Designing a minibinder against a ubiquitin-like protein from Myrtoideae

The target is a ubiquitin-like protein from Myrtoideae, possibly a single domain of it.

Target sequence: MFHFSYCHFSMLTQIQVKTLTGKTVVIEVERSETVHNVKDIIQYREGIPMDQQKLIFAGKELKNGFRTLAEYDVDNESVLHLDICRTGKRKESVGLEHHGISIS

Starting minibinder: EPVELTEEEERFIEENDGKLEKLTRLLAELAKRGVPDEVLEEILNENFSEEEFKYLKRFAEYLYENRRESLKEGYEAMRRIVNRRLAQ

The two are predicted to dock like this:
């Protein structure tokens, strides 16, 4: 009875996000949460801008931020890896370096 | 009825992920404030080419069919605008 109620209210999934520095950020979210929402939480807690975050699960980058953790098969206690993209990786796109006009 | 994205449609979303996220949130805020669809359409025109509107249609359908509730007002506005535009 108590455990059933907790399971119902605790549909939260606990994921571990490992950074390149070896730090682990534990995040509790529903599997229905989008990758964008996870990146928002990371930005709030670690100060890393969302557009610099590359999340990797099971060797695959989660490139569509509108998909949910469930759609990427992320489950409870899953480990995600966070790579941080420096701003220098924007040099292939149109930006301030080329024209002084940003479309972002 | 879940919407499956083609590889090309998925690539469009992946390539425009940040822009789509920002625009969907902006459209939601403006729609909530009662901004007319004609103004919202002008914003979309400034950010996407005419050819890309078919992808915006698929994107909005994807969010709608997969119940992306946190973006509901934004993709509903986008869906409304795109459906009207492409029906012309």
């Amino acid at each position: 009875m108590f455990h059933f109620s907790y399971c119902h209210f605790s549909m939260l999934t606990q994921i571990q996000v490992k950074t390149l520095t070896g730090k682990t950020v534990v995040i509790e979210v529903e599997r229905s949460e989008t990758v964008h929402n996870v990146k928002d939480i990371i930005q709030y807690r670690e100060g890393i801008p969302m557009d610099q975050q590359k999340l990797i699960f099971a060797g695959k980058e989660l490139k569509n931020g509108f998909r949910t953790l469930a759609e990427y098969d992320v489950d409870n206690e899953s480990v995600l890896h966070l790579d941080i993209c420096r701003t220098g990786k924007r040099k292939e796109s149109v930006g301030l370096e080329h024209h002084g006009i940003s479309i972002s | 009825e879940p919407v499956e994205l083609t590889e090309e449609e998925e690539r469009f979303i992946e390539e425009n992920d940040g822009k789509l996220e920002k625009l969907t949130r902006l459209l939601a805020e403006l729609a909530k404030r009662g901004v007319p669809d004609e103004v919202l359409e002008e914003i979309l025109n400034e950010n996407f080419s005419e050819e890309e509107f078919k992808y915006l249609k698929r994107f909005a359908e994807y969010l709608y069919e997969n119940r992306r509730e946190s973006l509901k007002e934004g993709y509903e506005a986008m869906r409304r605008i795109v459906n009207r535009r492409l029906a012309q």

Every structure and binding effect described here comes from computation, not from measurement.

The first variant, L20W/F59I/N66E/L71V, scores far below the starting design. The binder's L20 in helix 1, F59 in helix 3 and L71 in a loop all rest against the target's F66, while its own N66 only grazes the target's E71. The variant cannot be placed reliably on the target. Reshaping so much of the hydrophobic surface around one aromatic ring may spoil the fit, and the start remains the incumbent.

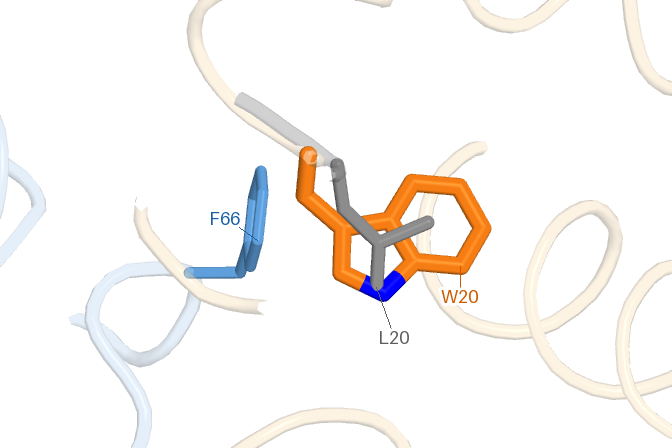
L20W beside the target's F66, with the variant laid onto the earlier pose; in close-ups the old side chain is gray, the new one orange and target residues blue. These views use one predicted model apiece and draw its polar contacts as dashes; the text goes by what most predictions agree on, which may be fewer bonds.

L5V/Y62L is predicted to be very harmful. The binder's L5, in a loop, lies at the fringe of the interface, but its Y62 in helix 3 packs on the target's F66 and hydrogen bonds to the target's E71. Leucine has neither the flat ring nor the hydroxyl. That makes Y62L the likelier culprit, although no dependable pose emerges to check this.

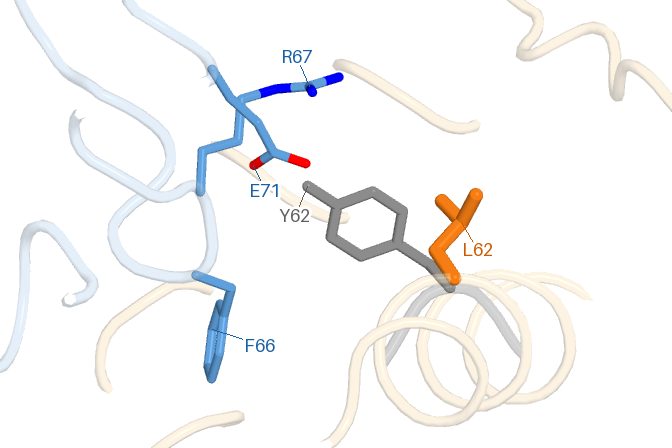
Y62L, laid onto the earlier pose, with the target's F66, R67 and E71.

E10F/Y62H also underperforms badly in silico, with no settled binding mode. In helix 1, the binder's E10 hydrogen bonds to the target's N64 and forms a salt bridge with its R67, and phenylalanine can do neither. Histidine keeps a ring at binder position 62, but a smaller, more polar one that may cover the target's F66 less well.

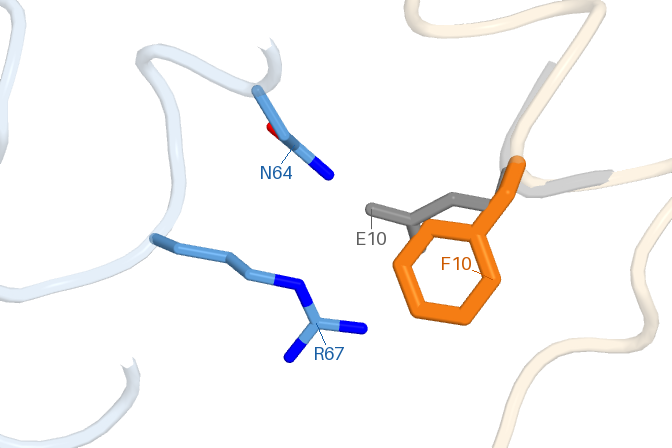
E10F, laid onto the earlier pose, with the target's N64 and R67.

With E14D/L20N/N66D/L71A, predicted binding is sharply reduced and the pose becomes uncertain. The binder's E14, in helix 1, lies against the target's K63 and N64, and aspartate has less reach. L20N and L71A also strip hydrophobic surface from around the target's F66, a plausible cost, while N66D puts a negative charge near the target's E71.

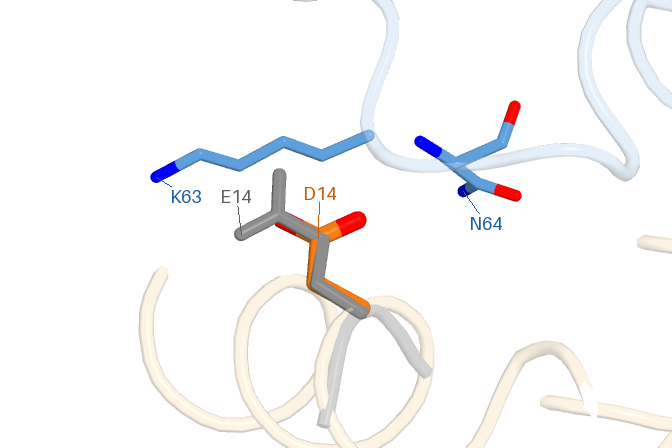
E14D, laid onto the earlier pose, with the target's K63 and N64.

L63V/R68Y is a much poorer predicted binder than the start. The binder's L63 in helix 3 is another neighbor of the target's F66. In the following loop, the binder's R68 hydrogen bonds to the backbone of F66 and pairs with the target's E71. Valine is shorter than leucine and tyrosine cannot form a salt bridge, so either could explain why no convincing complex appears.

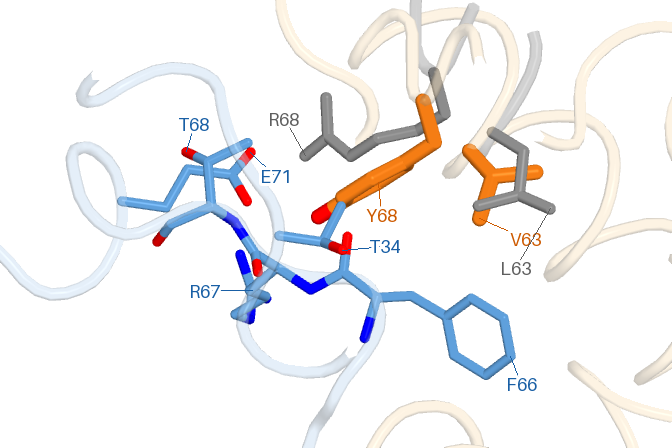
R68Y and L63V with the target's T34, F66, R67, T68 and E71.

R68K/L71M scores far below the start as well, and its placement is unresolved. Lysine keeps the positive charge, but lacks the guanidinium group that lets arginine engage a backbone and a carboxylate together. Charge alone may not be enough here, although the swap of leucine for a more flexible methionine beside the target's F66 could also be responsible.

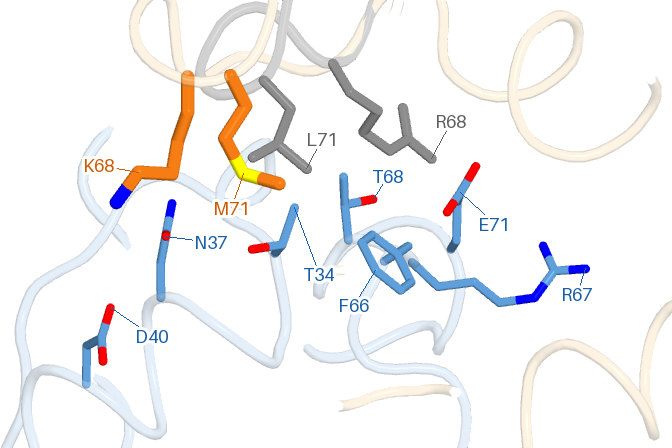
R68K and L71M amid target residues including F66, R67, T68 and E71.

E21P/L71I is predicted to do serious harm. The binder's E21 lies against the target's H36 and F66 from within helix 1, where proline would remove a backbone hydrogen bond and probably bend the helix. Isoleucine also changes the shape of the binder's contact with F66 at position 71. Without a trustworthy pose, the two effects cannot be separated.

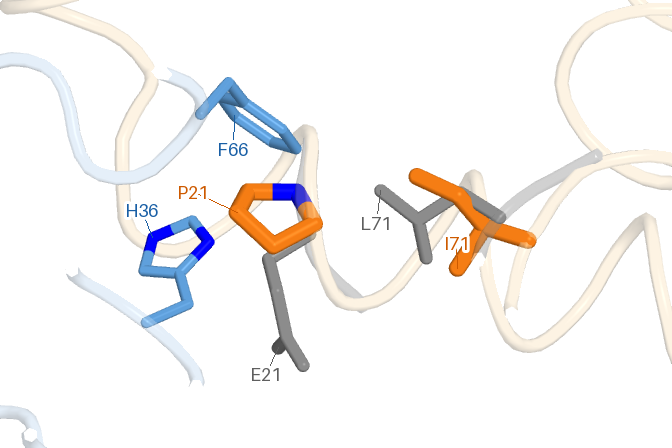
E21P and L71I with the target's H36 and F66.

For D17E/L63E, predicted binding again falls steeply, with no well-defined complex. The binder's D17, in helix 1, hydrogen bonds to the target's H36 and to the backbone of its G65, an arrangement that a longer side chain may overshoot. L63E meanwhile puts a charge into the hydrophobic cluster around the target's F66. The starting design is still the incumbent.

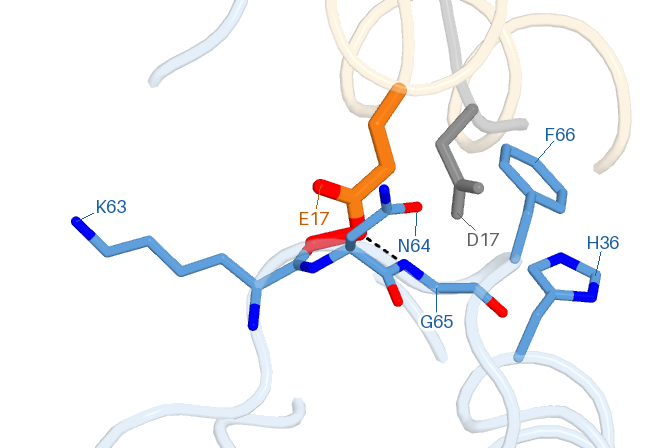
D17E with the target's H36, K63, N64, G65 and F66.

L26A/Y62F outperforms the start in silico. The binder's F62 gives up the hydrogen bond to the target's E71, but stays on F66 and now also packs on R67. Set beside the leucine and histidine variants, this suggests that the six-membered ring matters more than the hydroxyl. In helix 1, L26 had no lasting contact, whereas A26 meets the target's L96.

The binder also gains contacts from I43 to the target's L96, from E29 to its I103, and from K22 to the backbone of its E92. A smaller residue at 26 may let the target's C-terminal stretch settle against the binder, though neither substitution is tested alone. Both are carried forward in the new incumbent.

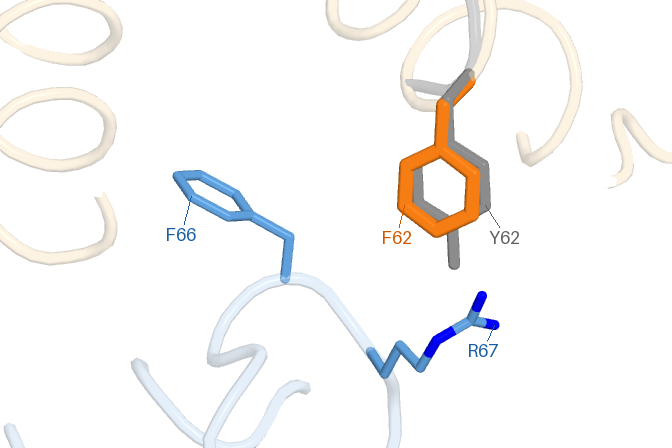
Y62F with the target's F66 and R67, the old binder laid onto the new pose.

I13V/E21Y, made on that design, is predicted to be helpful. In helix 1, V13 keeps the isoleucine's contacts with the target's N64 and F66. The incumbent's E21 packs only on the target's H36, whereas Y21 spans H36, M50 and F66, and the binder's E10 adds packing on N64. A broad aromatic side chain seems well suited to these rings and the methionine, though the valine may contribute too. This variant becomes the incumbent.

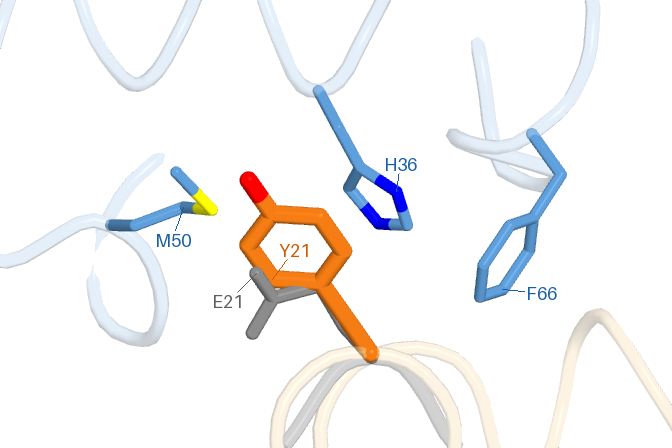
E21Y with the target's H36, M50 and F66.

V13S/K19M scores below the incumbent. The binder's S13 loses the target's F66 and only brushes N64, and its E10 stops packing on N64. Further along helix 1, K19 had a backbone hydrogen bond to the target's E92, while M19 instead lies against K91 and V94. Serine is probably too small and polar to stand in for valine, but the methionine may share the blame. Neither is kept.

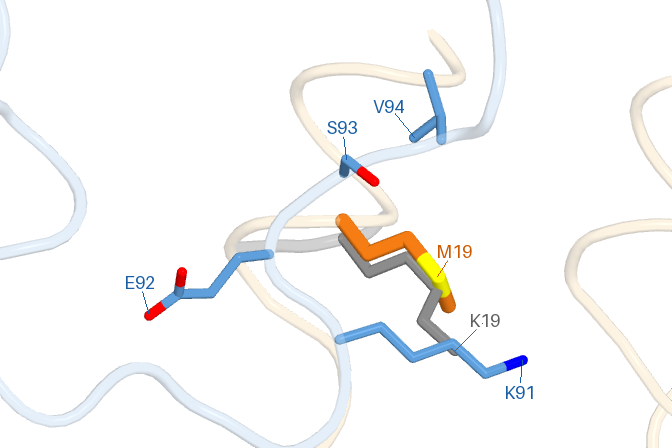
K19M with the target's K91, E92, S93 and V94.

E50P/E65F/E69K/S70M is a better predicted binder than the incumbent. Binder positions 50 and 65 in helix 3 and 69 in the loop have no persistent target contact before or after, and M70 only just reaches the target's T34. The binder even loses the packing of its L30 on the target's I103 and of its L71 on F66. The contacts do not explain the gain. All four substitutions pass into the new incumbent.

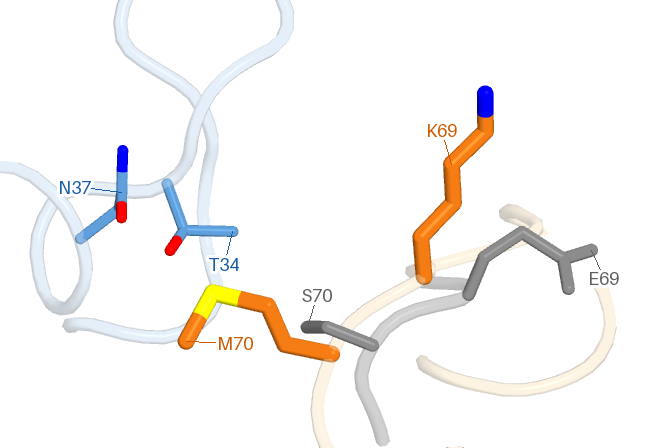
S70M and E69K with the target's T34 and N37.

D17F/F62R underperforms the new incumbent by a wide margin and yields no credible pose. Phenylalanine cannot make the aspartate's hydrogen bonds to the target's H36 and G65. Arginine at binder position 62 removes the ring that lies on the target's F66 and brings a positive charge close to its R67. Both changes look costly.

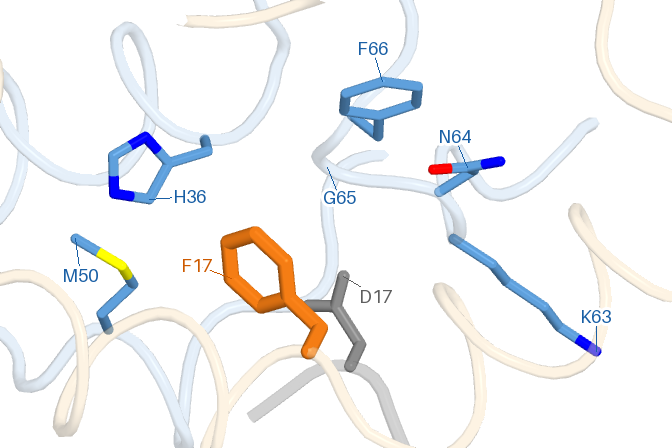
D17F with target residues including H36, G65 and F66.

D17Y/E46N reduces predicted binding, though less drastically. The binder's Y17 still hydrogen bonds to the target's H36 and packs on H36, G65 and F66, and its M70 gains contact with F66. However, the bond to the G65 backbone disappears, as does the one from E46 in helix 2 to the target's H98. The binder's Y21 also leaves the target's M50, and its K22 loses a salt bridge to the target's D51. Extra packing apparently does not repay these losses, and the incumbent stands.

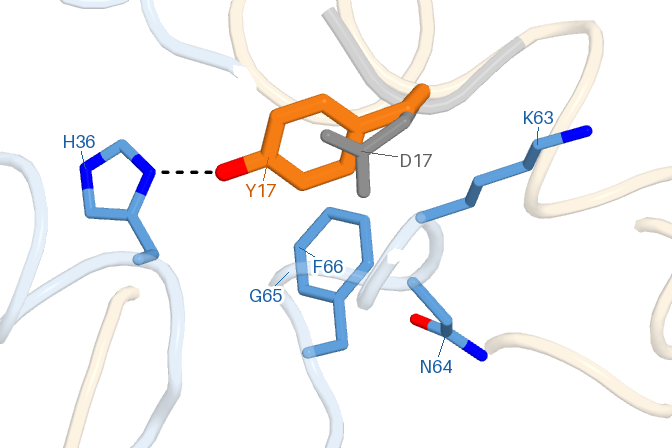
D17Y with the target's H36, K63, N64, G65 and F66.

V13E/K19L/E42Q/R68H scores far below the incumbent, and its position on the target is undetermined. V13E puts a charge beside the target's F66, and histidine at binder position 68 is short and mostly neutral, a poor partner for the target's E71. These seem likelier causes than K19L, where the contact runs through the backbone, or E42Q in helix 2, which scarcely reaches the target's H99.

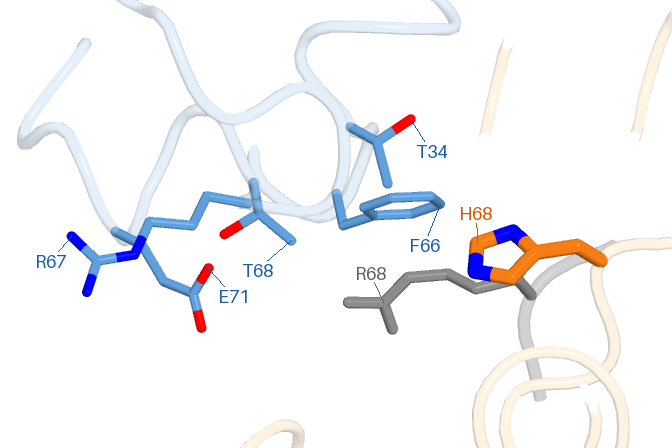
R68H with the target's T34, F66, R67, T68 and E71.

K22M/A26R is predicted to be harmless, scoring about level with the incumbent. The binder's K22 salt bridge to the target's D51 is lost, along with A26's packing on L96 and I103, and neither new residue finds a steady partner. The binder's K19 also lets go of the target's E92, and its N47 of V94. That so much can go at so little cost suggests these contacts are secondary. The incumbent is retained.

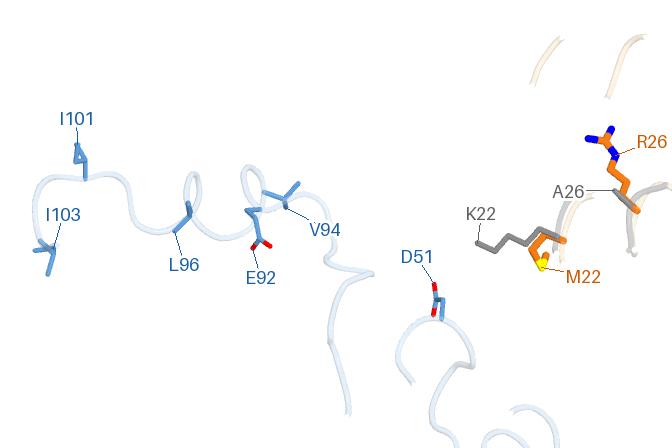
K22M and A26R with the target's D51, E92, V94, L96, I101 and I103.

E14D/L20A/A26E/L63H is predicted to be severely harmful, with no reliable pose. The binder's E14 is shortened beside the target's K63 and N64, and A26E places a charge by its L96 and I103. Since arginine is tolerated at 26, the stronger suspects are L20A and L63H, which both remove leucines from around the target's F66.

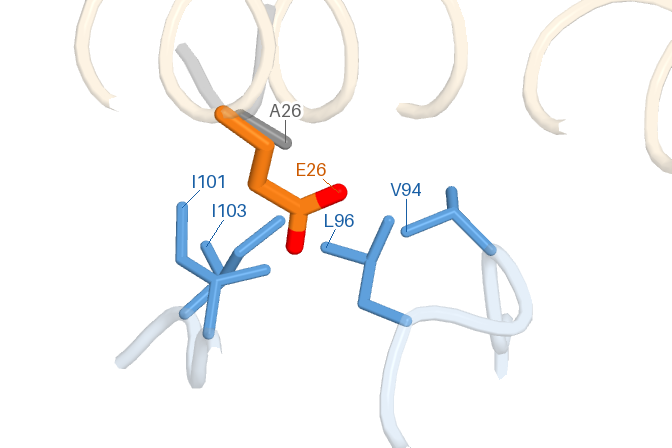
A26E, laid onto the earlier pose, with the target's V94, L96, I101 and I103.

The best design is therefore the incumbent carrying I13V/E21Y/L26A/E50P/Y62F/E65F/E69K/S70M. It is a far better predicted binder than the start, and its interface is modelled with confidence.

Final minibinder: EPVELTEEEERFVEENDGKLYKLTRALAELAKRGVPDEVLEEILNENFSPEEFKYLKRFAEFLYFNRRKMLKEGYEAMRRIVNRRLAQ

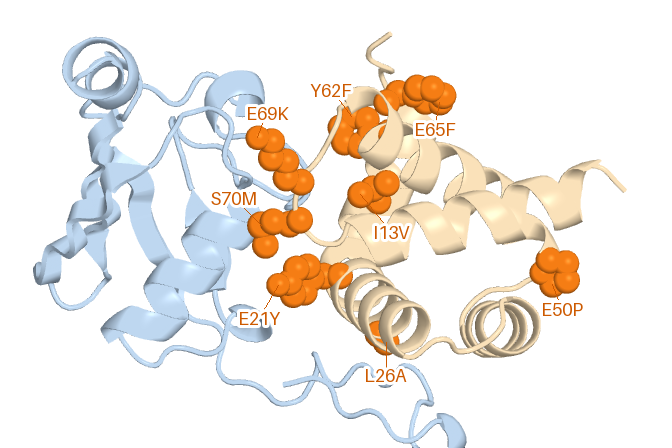
The whole final complex, with the target pale blue, the binder pale orange and side chains that differ from the start as orange spheres.

Above all, the predictions favor a hydrophobic pocket for the target's F66. The binder builds it from V13, L20, F59 and L63, with phenylalanine at 62 also covering the target's R67 and tyrosine at 21 reaching its H36 and M50. Around the pocket they favor specific polar partners: a short aspartate at 17 for the target's H36 and G65 backbone, glutamate at 10 for its N64 and R67, and arginine at 68 for its F66 backbone and E71. The binder's E4 also pairs with R67, and its E14 lies along K63 and N64.

A second, apparently more forgiving surface holds the target's stretch from V94 to I103, through the binder's nonpolar L23, A26, L30, V39 and I43 and hydrogen bonds from its E46 and N47. The predictions argue against polar or charged residues in the F66 pocket, shrinking the binder's L20 or L63, proline at 21, and replacing its E10, D17 or R68, even with close relatives in the case of the last two. Because every variant combines substitutions, these preferences are inferred from patterns and not from isolated tests.